# A nanobody against a Peptidase M15A domain protein

The target was a Peptidase M15A C-terminal domain-containing protein from an Alphaproteobacteria bacterium: MKKTNNRISEHFNLWELTRSAIALRHGIPNIPAAREIERLTQLAKYILEPVRQNFAIPFSPSSGFRGPEVNRLAGSNPTSQHILGQAADFEIPTIANRTLADWIKDNLNFDQLILEFHQQDDPKSGWVHCSYRTHNNRKNCLIFDGRNYKEF

The starting binder was a 122-residue nanobody: QVQLVESGGGLVQAGGSLRLSCAASGSDLKFLNMGWYRQAPGKQRELVAVIYTSGTTKYADSVEGRSTISSDNAKNTVYLQLSSLKPEDTAVYYCNAEPVGPGGSRGGKDYWGQGTQVTVSS

Computed backbone of the complex, before any changes:
């Protein structure tokens, strides 16, 4: 078993990008390979660090890398970008998720940006899912309200 | 907003059975990993059972063999059937929903019901 607690960027380490409540609950490992670690490093560099710098409030993603078994238990499809190390779910304390998502939309190059379980009449609701690819970022912006999607 | 309402708790004799219900609103069960947790006085909240959107289930060792978690998508409701109840099962039982969006469940952003008391007397 390899240590996974390495620093991958100024404010983010590998452990916080690979921790999983589902993995802990089931007693299963959640260990990225080198390729996923490289992608997490890119995600941190181009998404998480600019967000951290702009809002100047420490935060830690609630979910990053998900191995295939963890991903299946999380209810995500087998093509999820979390499996590839390309996505993170996060919020910033005291910052409304709508404000966070709008800033990312306006300022960063990303693949998918989703306000998950977000209610438009409650800007703080839900969480932010953001993904990054080294090529062909789509810049898709979606809100999922717990039943339906729409673009924003 | 996802909201959860538990029912079916109460007082029951040791060896008896109860069926707990959890009605969800604000989302559909296909987008929720649903679970039951319990907390006895002075103890930490612990998992009892979970049913994932895939249909896969998991039970705590303490209730395995005498509990069944199931879902009824048409009623947007999850059930926990408890049998062979023991005084040690006395607790407040909480329904839990782990949201599963397009990016999957993130873990840690759960919705909770207010709880229903189960009391098992000898």
């Amino acid at each position: 078993m390899k240590k996974t607690n390495n620093r991958i960027s100024e404010h983010f380490n590998l452990w916080e990008l690979t921790r999983s409540a589902i993995a802990l609950r089931h007693g299963i490992p959640n260990i990225p390979a080198a390729r996923e670690i490289e992608r997490l490093t890119q995600l941190a560099k181009y998404i998480l660090e600019p967000v951290r710098q702009n809002f100047a409030i420490p935060f830690s993603p609630s979910s990053g890398f998900r191995g295939p078994e963890v991903n299946r238990l999380a209810g995500s499809n087998p093509t999820s970008q979390h499996i590839l190390g390309q996505a993170a779910d996060f919020e910033i304390p005291t910052i409304a998720n709508r404000t966070l998502a709008d800033w990312i939309k306006d300022n960063l190059n990303f693949d998918q940006l989703i306000l998950e379980f977000h209610q438009q009449d409650d800007p703080k609701s839900g969480w932010v899912h953001c993904s990054y690819r080294t090529h062909n970022n789509r810049k898709n912006c979606l809100i999922f309200d717990g039943r339906n999607y729409k673009e924003f | 907003q996802v909201q959860l309402v538990e029912s079916g708790g109460g007082l029951v004799q040791a060896g008896g059975s109860l069926r707990l219900s959890c009605a969800a609103s604000g989302s559909d069960l296909k987008f929720l990993n649903m679970g039951w947790y319990r907390q006895a006085p002075g103890k930490q909240r612990e998992l009892v059972a979970v049913i994932y959107t895939s249909g896969t289930t998991k039970y705590a060792d303490s209730v395995e063999g005498r509990s069944t978690i199931s879902s009824d998508n048409a009623k947007n409701t999850v059930y926990l059937q408890l049998s062979s109840l023991k005084p040690e099962d006395t607790a407040v039982y909480y329904c839990n929903a782990e949201p599963v969006g397009p990016g999957g469940s993130r873990g840690g952003k759960d919705y909770w019901g207010q709880g229903t008391q189960v009391t098992v007397s000898s």

The site combined an aromatic patch (target Phe117, Trp127, Phe144 and Tyr149) with charged residues, including Arg25, Arg66, Glu91 and Arg147. The nanobody's CDR3 loop supplied most contacts, while CDR1 lay around target Phe117 and Gly146, and CDR2 beside target His26.

All complexes described here were modelled, and all binding outcomes were predicted from them rather than measured. Each mutant was compared with its parent, the best design up to that point. Residues are numbered sequentially along each chain, not by an antibody scheme.

## 1. Threonine in place of Pro99

With threonine in place of Pro99 in CDR3, the modelled interface deteriorated sharply. The proline had rested against target Phe117 and Trp127, and the mutant could not be placed reliably. Proline probably offered both a nonpolar surface for these rings and a backbone restraint that threonine lacks.

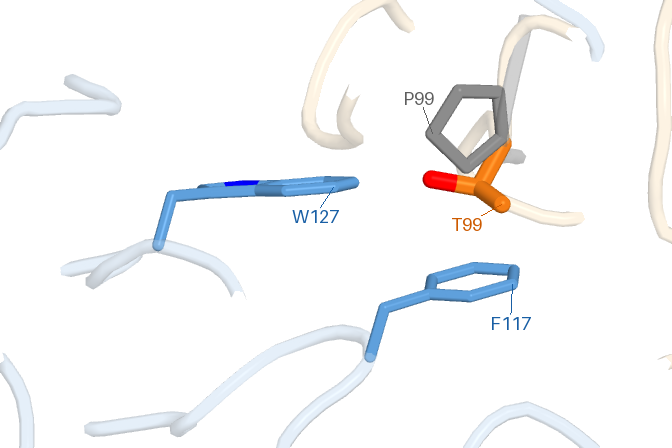
Threonine (orange) in place of binder Pro99 (gray), overlaid on the parent's pose, with target Phe117 and Trp127 (blue). Here and below, any dashes link polar atoms that lie close in one sampled model; the text follows the consensus of the predictions, so the two can differ.

## 2. Tyrosine in place of Ser27

Tyrosine in place of Ser27 in CDR1 made the modelled interface deteriorate. Serine had hydrogen-bonded to the backbone of target Gly146; tyrosine bonded instead to that of Phe117 and reached Gln119. Binder Asp28 and Phe31 gained contacts, but binder Val2 and Leu32 lost theirs with target Phe117, suggesting that the large ring displaced its neighbours.

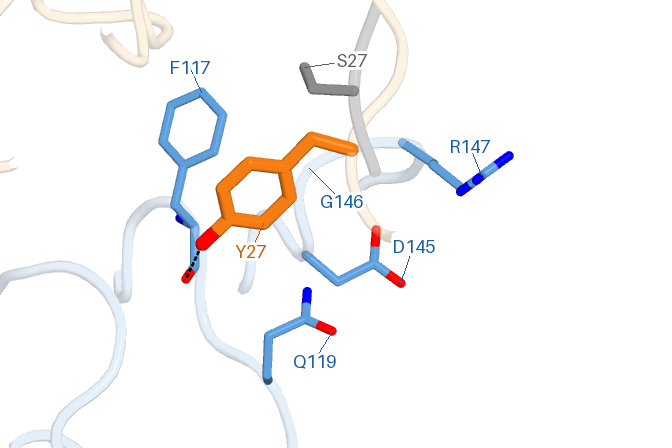
Tyrosine in place of binder Ser27, with target Phe117, Gln119 and Gly146.

## 3. Tyrosine in place of Glu98, aspartate in place of Ser105

When CDR3 received tyrosine in place of Glu98 and aspartate in place of Ser105, the modelled interface deteriorated. Position 98 exchanged a salt bridge with target Arg25 for contact with Ile22. Position 105 lost its backbone bond to target Ala74 and paired with Arg66 and His82, but brought a negative charge close to target Asp89. Either the lost bridge or this repulsion could have outweighed the gains.

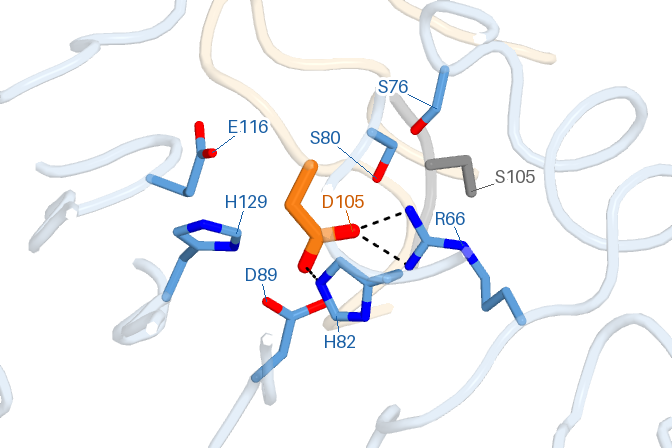
Aspartate in place of binder Ser105, with the parent overlaid on the new pose, near target Arg66, His82 and Asp89.

## 4. Proline in place of Gly26, asparagine in place of Phe31

Proline in place of Gly26 and asparagine in place of Phe31, both in CDR1, caused the modelled interface to deteriorate. The proline's backbone bonded to target Arg147. Asparagine stayed against target Phe144 and bonded to the backbone of Gly146, while binder Ser27 lost its bond there. The new polar contacts may have been poor compensation for an aromatic ring, although the changes were not separated.

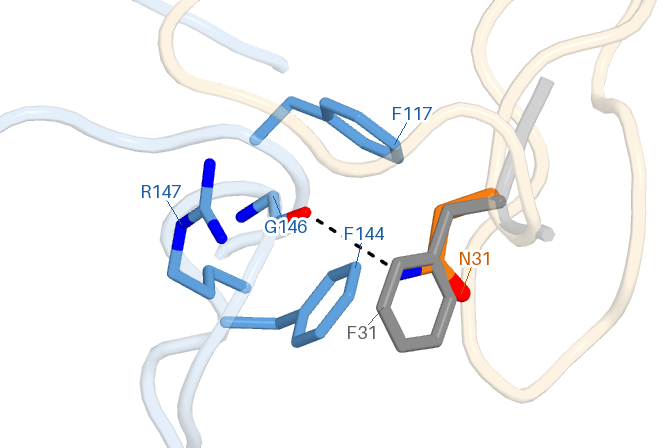
Asparagine in place of binder Phe31, with target Phe117, Phe144 and Gly146.

## 5. Tryptophan in place of Pro102

With tryptophan in place of Pro102 in CDR3, the modelled interface improved, and this mutant became the parent. Proline had touched target Ile114, Glu116, Phe144 and Tyr149. Tryptophan still lay against Ile114 and Tyr149, and added hydrogen bonds to target Gln112 and, through its backbone, to Glu116 and Tyr149. A broad ring bearing a hydrogen-bond donor plausibly suited this partly polar edge of the aromatic patch.

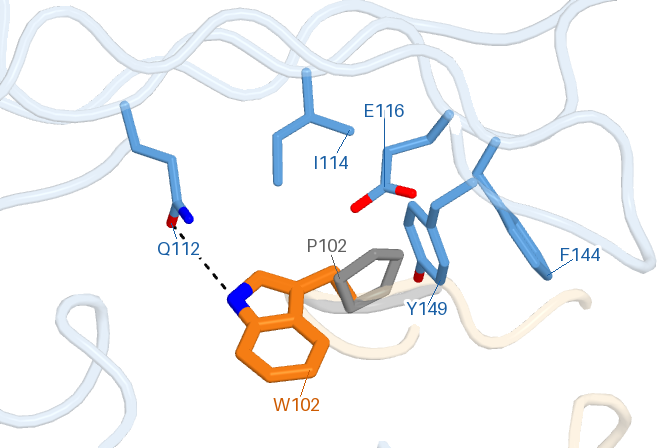
Tryptophan in place of binder Pro102, with target Gln112, Ile114, Glu116 and Tyr149.

## 6. Leucine in place of Gly108

Leucine in place of Gly108 in CDR3 improved the modelled interface and was carried forward with Trp102. Glycine had made no consistent contact, and leucine only grazed target Ala21 and Ser62, while binder Tyr52 loosened from target His26 and Leu73. These contacts did not explain the gain; reduced loop flexibility was one possibility.

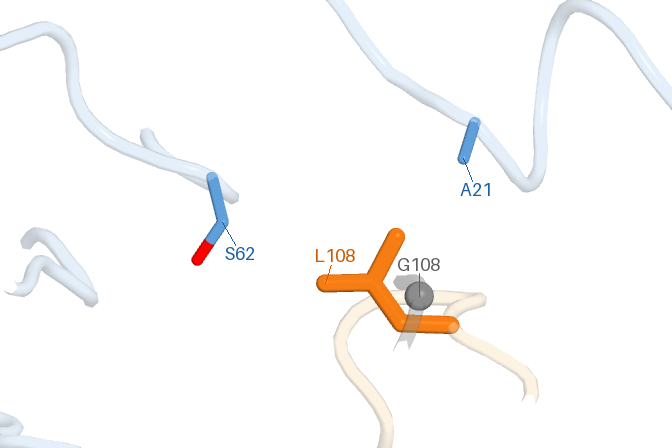
Leucine in place of binder Gly108, with target Ala21 and Ser62.

## 7. Glutamine in place of Tyr52, methionine in place of Gly107

This mutant carried glutamine in place of Tyr52 in CDR2 and methionine in place of Gly107 in CDR3, and its modelled interface deteriorated severely. Both original residues had made only light contact around target Arg25, yet no dependable pose remained. Methionine may have lacked room, but the loss of tyrosine could also have contributed.

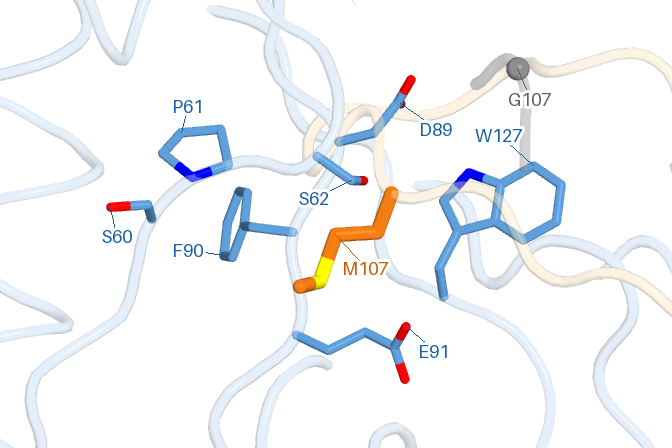
Methionine in place of binder Gly107, overlaid on the parent's pose, with target Ser62, Asp89, Glu91 and Trp127.

## 8. Phenylalanine in place of Tyr52

With phenylalanine in place of Tyr52 in CDR2, the modelled interface deteriorated. Tyrosine had skimmed target Arg25 and His26, and phenylalanine skimmed His26 and Leu73. The hydroxyl may have suited these polar surroundings, though such faint contacts gave no firm explanation.

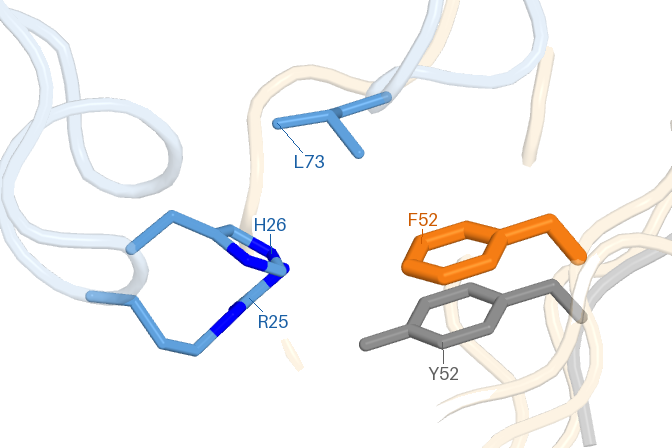
Phenylalanine in place of binder Tyr52, with target Arg25, His26 and Leu73.

## 9. Tyrosine in place of Ser27

Tyrosine in place of Ser27, now alongside Trp102 and Leu108, again made the modelled interface deteriorate. The ring spread over target Phe117, Gln119, Asp145 and Gly146. As before, the hydrogen bond moved from the Gly146 backbone to that of Phe117, and binder Val2 lost contact with Phe117. The repetition pointed to a local cost in CDR1.

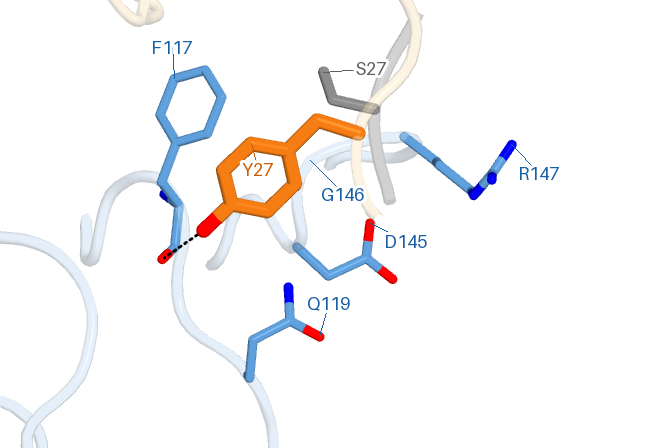
Tyrosine in place of binder Ser27, with target Phe117, Gln119, Asp145 and Gly146.

## 10. Leucine in place of Gly104, phenylalanine in place of Tyr111

When CDR3 took leucine in place of Gly104 and phenylalanine in place of Tyr111, the modelled interface deteriorated greatly. Glycine had sat lightly among target Arg66, Ala74, Ser76 and Trp127; leucine met Ser62 in a shifted pose. Position 111 lost its faint contact with target Phe117, and binder Glu98 its salt bridge with target Arg25. Bulk at 104 may have forced the movement, although neither change was tested alone.

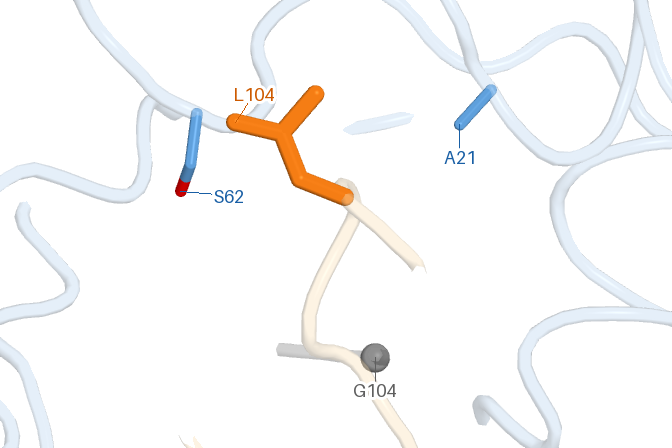
Leucine in place of binder Gly104, with the parent overlaid on the new pose, near target Ala21 and Ser62.

## 11. Serine in place of Gly101 and Gly104

Serine in place of both Gly101 and Gly104 in CDR3 led to a steep deterioration of the modelled interface. The glycines had brushed target Trp127 and its surroundings, and the mutant found no convincing placement. Even small side chains may have crowded this stretch or opposed a turn that glycine adopts easily.

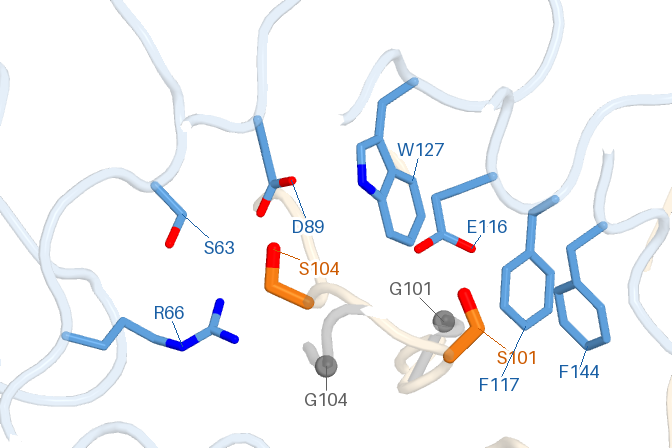
Serines in place of binder Gly101 and Gly104, overlaid on the parent's pose, with target Arg66, Phe117 and Trp127.

## 12. Glutamine in place of Ser105

With glutamine in place of Ser105 in CDR3, the modelled interface deteriorated drastically. Serine had nestled against target Ala74, their backbones joined by a hydrogen bond, whereas the mutant's pose was uncertain. So close an approach probably required a compact side chain; the earlier aspartate mutant had also lost this bond.

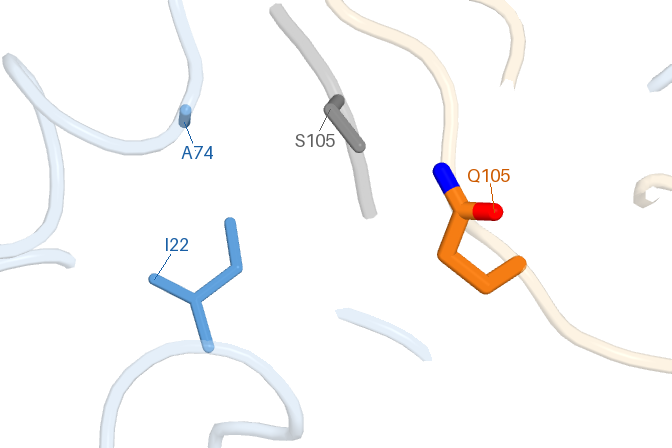
Glutamine in place of binder Ser105, overlaid on the parent's pose, with target Ile22 and Ala74.

## 13. Serine in place of Asp28

Serine in place of Asp28 in CDR1 made the modelled interface deteriorate sharply, leaving no reliable pose. Aspartate had formed a salt bridge with target Arg147, which neutral serine could not reproduce. That charge pair appeared to anchor CDR1.

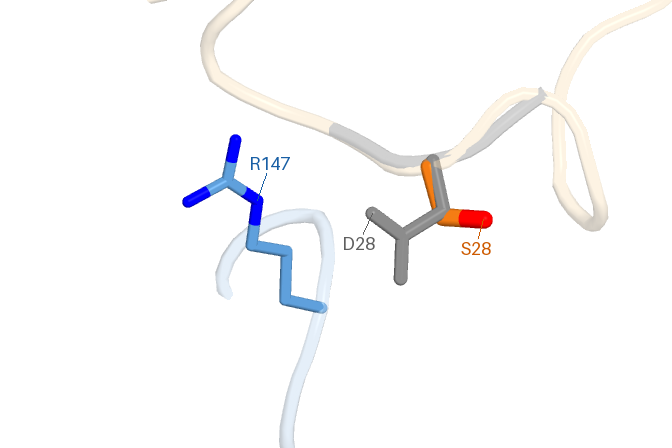
Serine in place of binder Asp28, overlaid on the parent's pose, with target Arg147.

## 14. Leucine in place of Gly26, proline in place of Trp102

This mutant carried leucine in place of Gly26 in CDR1 and proline in place of Trp102 in CDR3, and its modelled interface improved. Glycine had hardly engaged the target, whereas leucine leaned on target Gln119. The restored proline lay against target Phe144 and Tyr149, giving up Gln112, Ile114 and Glu116. Binder Gln1 gained a backbone bond to target Phe117, and binder Ser27 met that residue while losing its bond to target Gly146.

A better seating of CDR1 and the amino terminus may have been responsible, but neither change was isolated in this background. Both passed into the new parent, together with Leu108.

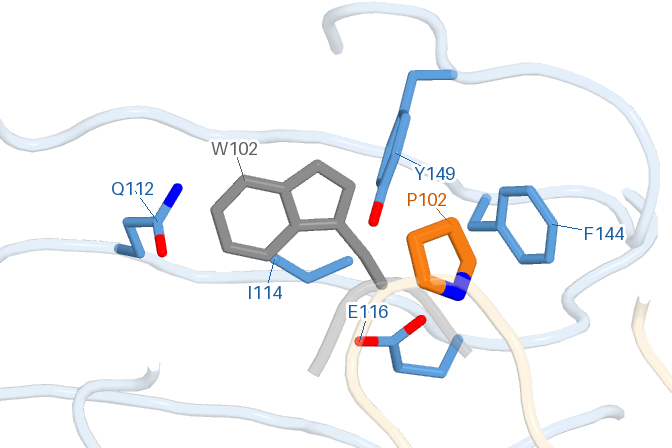
Proline in place of binder Trp102, with target Ile114, Phe144 and Tyr149.

## 15. Tyrosine in place of Val100

With tyrosine in place of Val100 in CDR3, the modelled interface deteriorated severely. Valine had only grazed target Ala74, Gly75 and Phe117; tyrosine pressed against Ile22 and Ala74. The pose moved, and binder Gly103 lost its backbone bonds to target Arg66 and Ser76. The ring seemed to lever the loop out of position, despite new contacts at binder Tyr52.

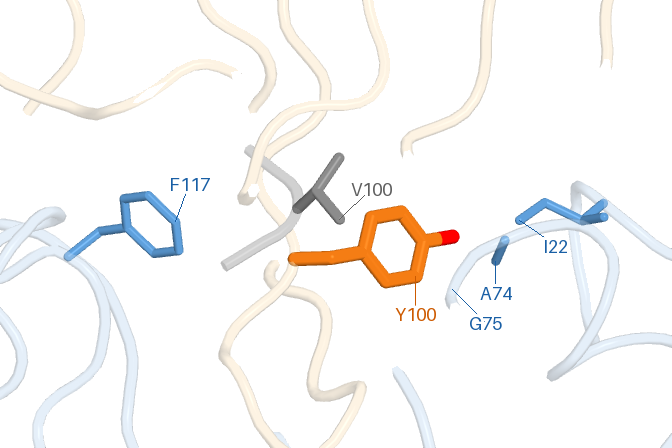
Tyrosine in place of binder Val100, with target Ile22, Ala74 and Gly75.

## 16. Isoleucine in place of Asp28, phenylalanine in place of Gly103

Isoleucine in place of Asp28 in CDR1 and phenylalanine in place of Gly103 in CDR3 caused the modelled interface to deteriorate greatly, and no trustworthy pose emerged. The first change removed the charge paired with target Arg147. The second added bulk where the backbone had bonded to target Arg66 and Ser76. Either might have been enough.

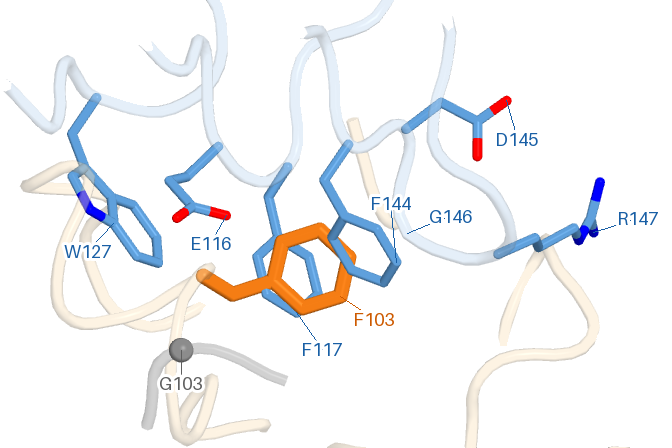
Phenylalanine in place of binder Gly103, overlaid on the parent's pose, with target Phe117, Trp127 and Phe144.

## 17. Leucine in place of Ser27

When CDR1 received leucine in place of Ser27, the modelled interface deteriorated steeply. Leucine touched target Phe117 and Gly146 as serine had, but the binder shifted, and its Gln1 and Asp28 lost their respective backbone bonds to those residues. Like tyrosine, leucine was probably too large to leave its neighbours undisturbed.

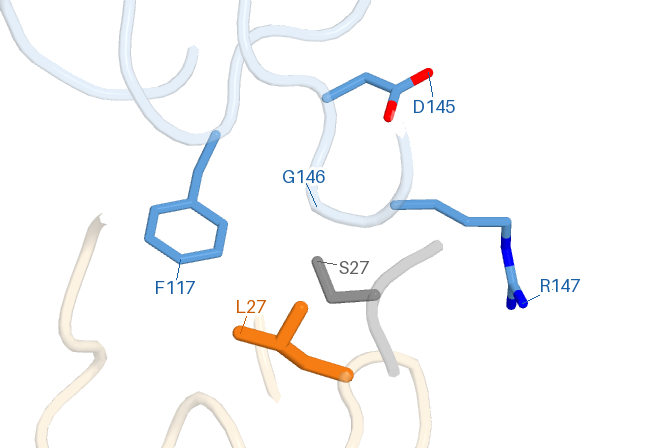
Leucine in place of binder Ser27, with target Phe117, Gly146 and Arg147.

## 18. Glycine in place of Leu26, phenylalanine in place of Arg106

With glycine in place of Leu26 in CDR1 and phenylalanine in place of Arg106 in CDR3, the modelled interface deteriorated sharply. Position 26 lost contact with target Gln119. Arginine had lain along target Ser63, Asp89 and Trp127 and formed a salt bridge with Glu91; phenylalanine settled against Ile22, Arg66 and Ala74 in an altered pose. Removing a positive charge from this acidic region was probably costly, though CDR1 also lost contacts and the effects could not be separated.

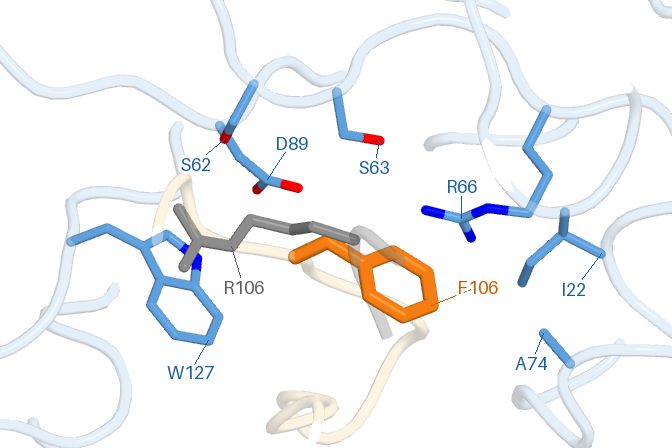
Phenylalanine in place of binder Arg106, with target Ile22, Arg66, Asp89 and Trp127.

## What the target asked of a binder

The best design overall was mutant 14: QVQLVESGGGLVQAGGSLRLSCAASLSDLKFLNMGWYRQAPGKQRELVAVIYTSGTTKYADSVEGRSTISSDNAKNTVYLQLSSLKPEDTAVYYCNAEPVGPGGSRGLKDYWGQGTQVTVSS

It differed from the start only by leucine in place of Gly26 and of Gly108. Its modelled interface was greatly improved and was predicted with confidence.

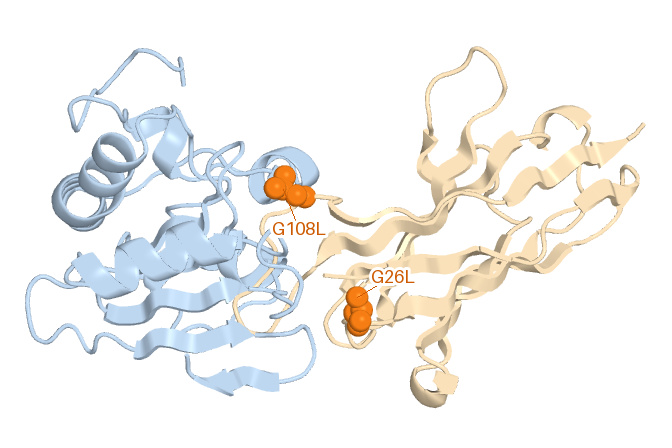
The final complex, with the target pale blue, the binder pale orange and side chains that differ from the start as orange spheres.

The predictions favored a binder that covered the target's aromatic patch with nonpolar side chains, namely Phe31, Leu32, Pro99 and, depending on background, proline or tryptophan at 102. Around these they favored complementary charges: binder Asp28, Glu98 and Arg106 opposite target Arg147, Arg25 and Glu91, respectively. Among these anchors, the evidence was most direct for Pro99 and Asp28, each of which was replaced alone.

They also favored serine at binder positions 27 and 105, valine over tyrosine at 100, and tyrosine at 52. Glycines 101, 103, 104 and 107 appeared worth keeping, although each was changed only in a pair. Leucine was favored at the lightly engaged position 108 and, together with Pro102, at 26. The changes to avoid were those that removed a paired charge or added bulk where the backbones approached closely, even when the new side chain made contacts of its own.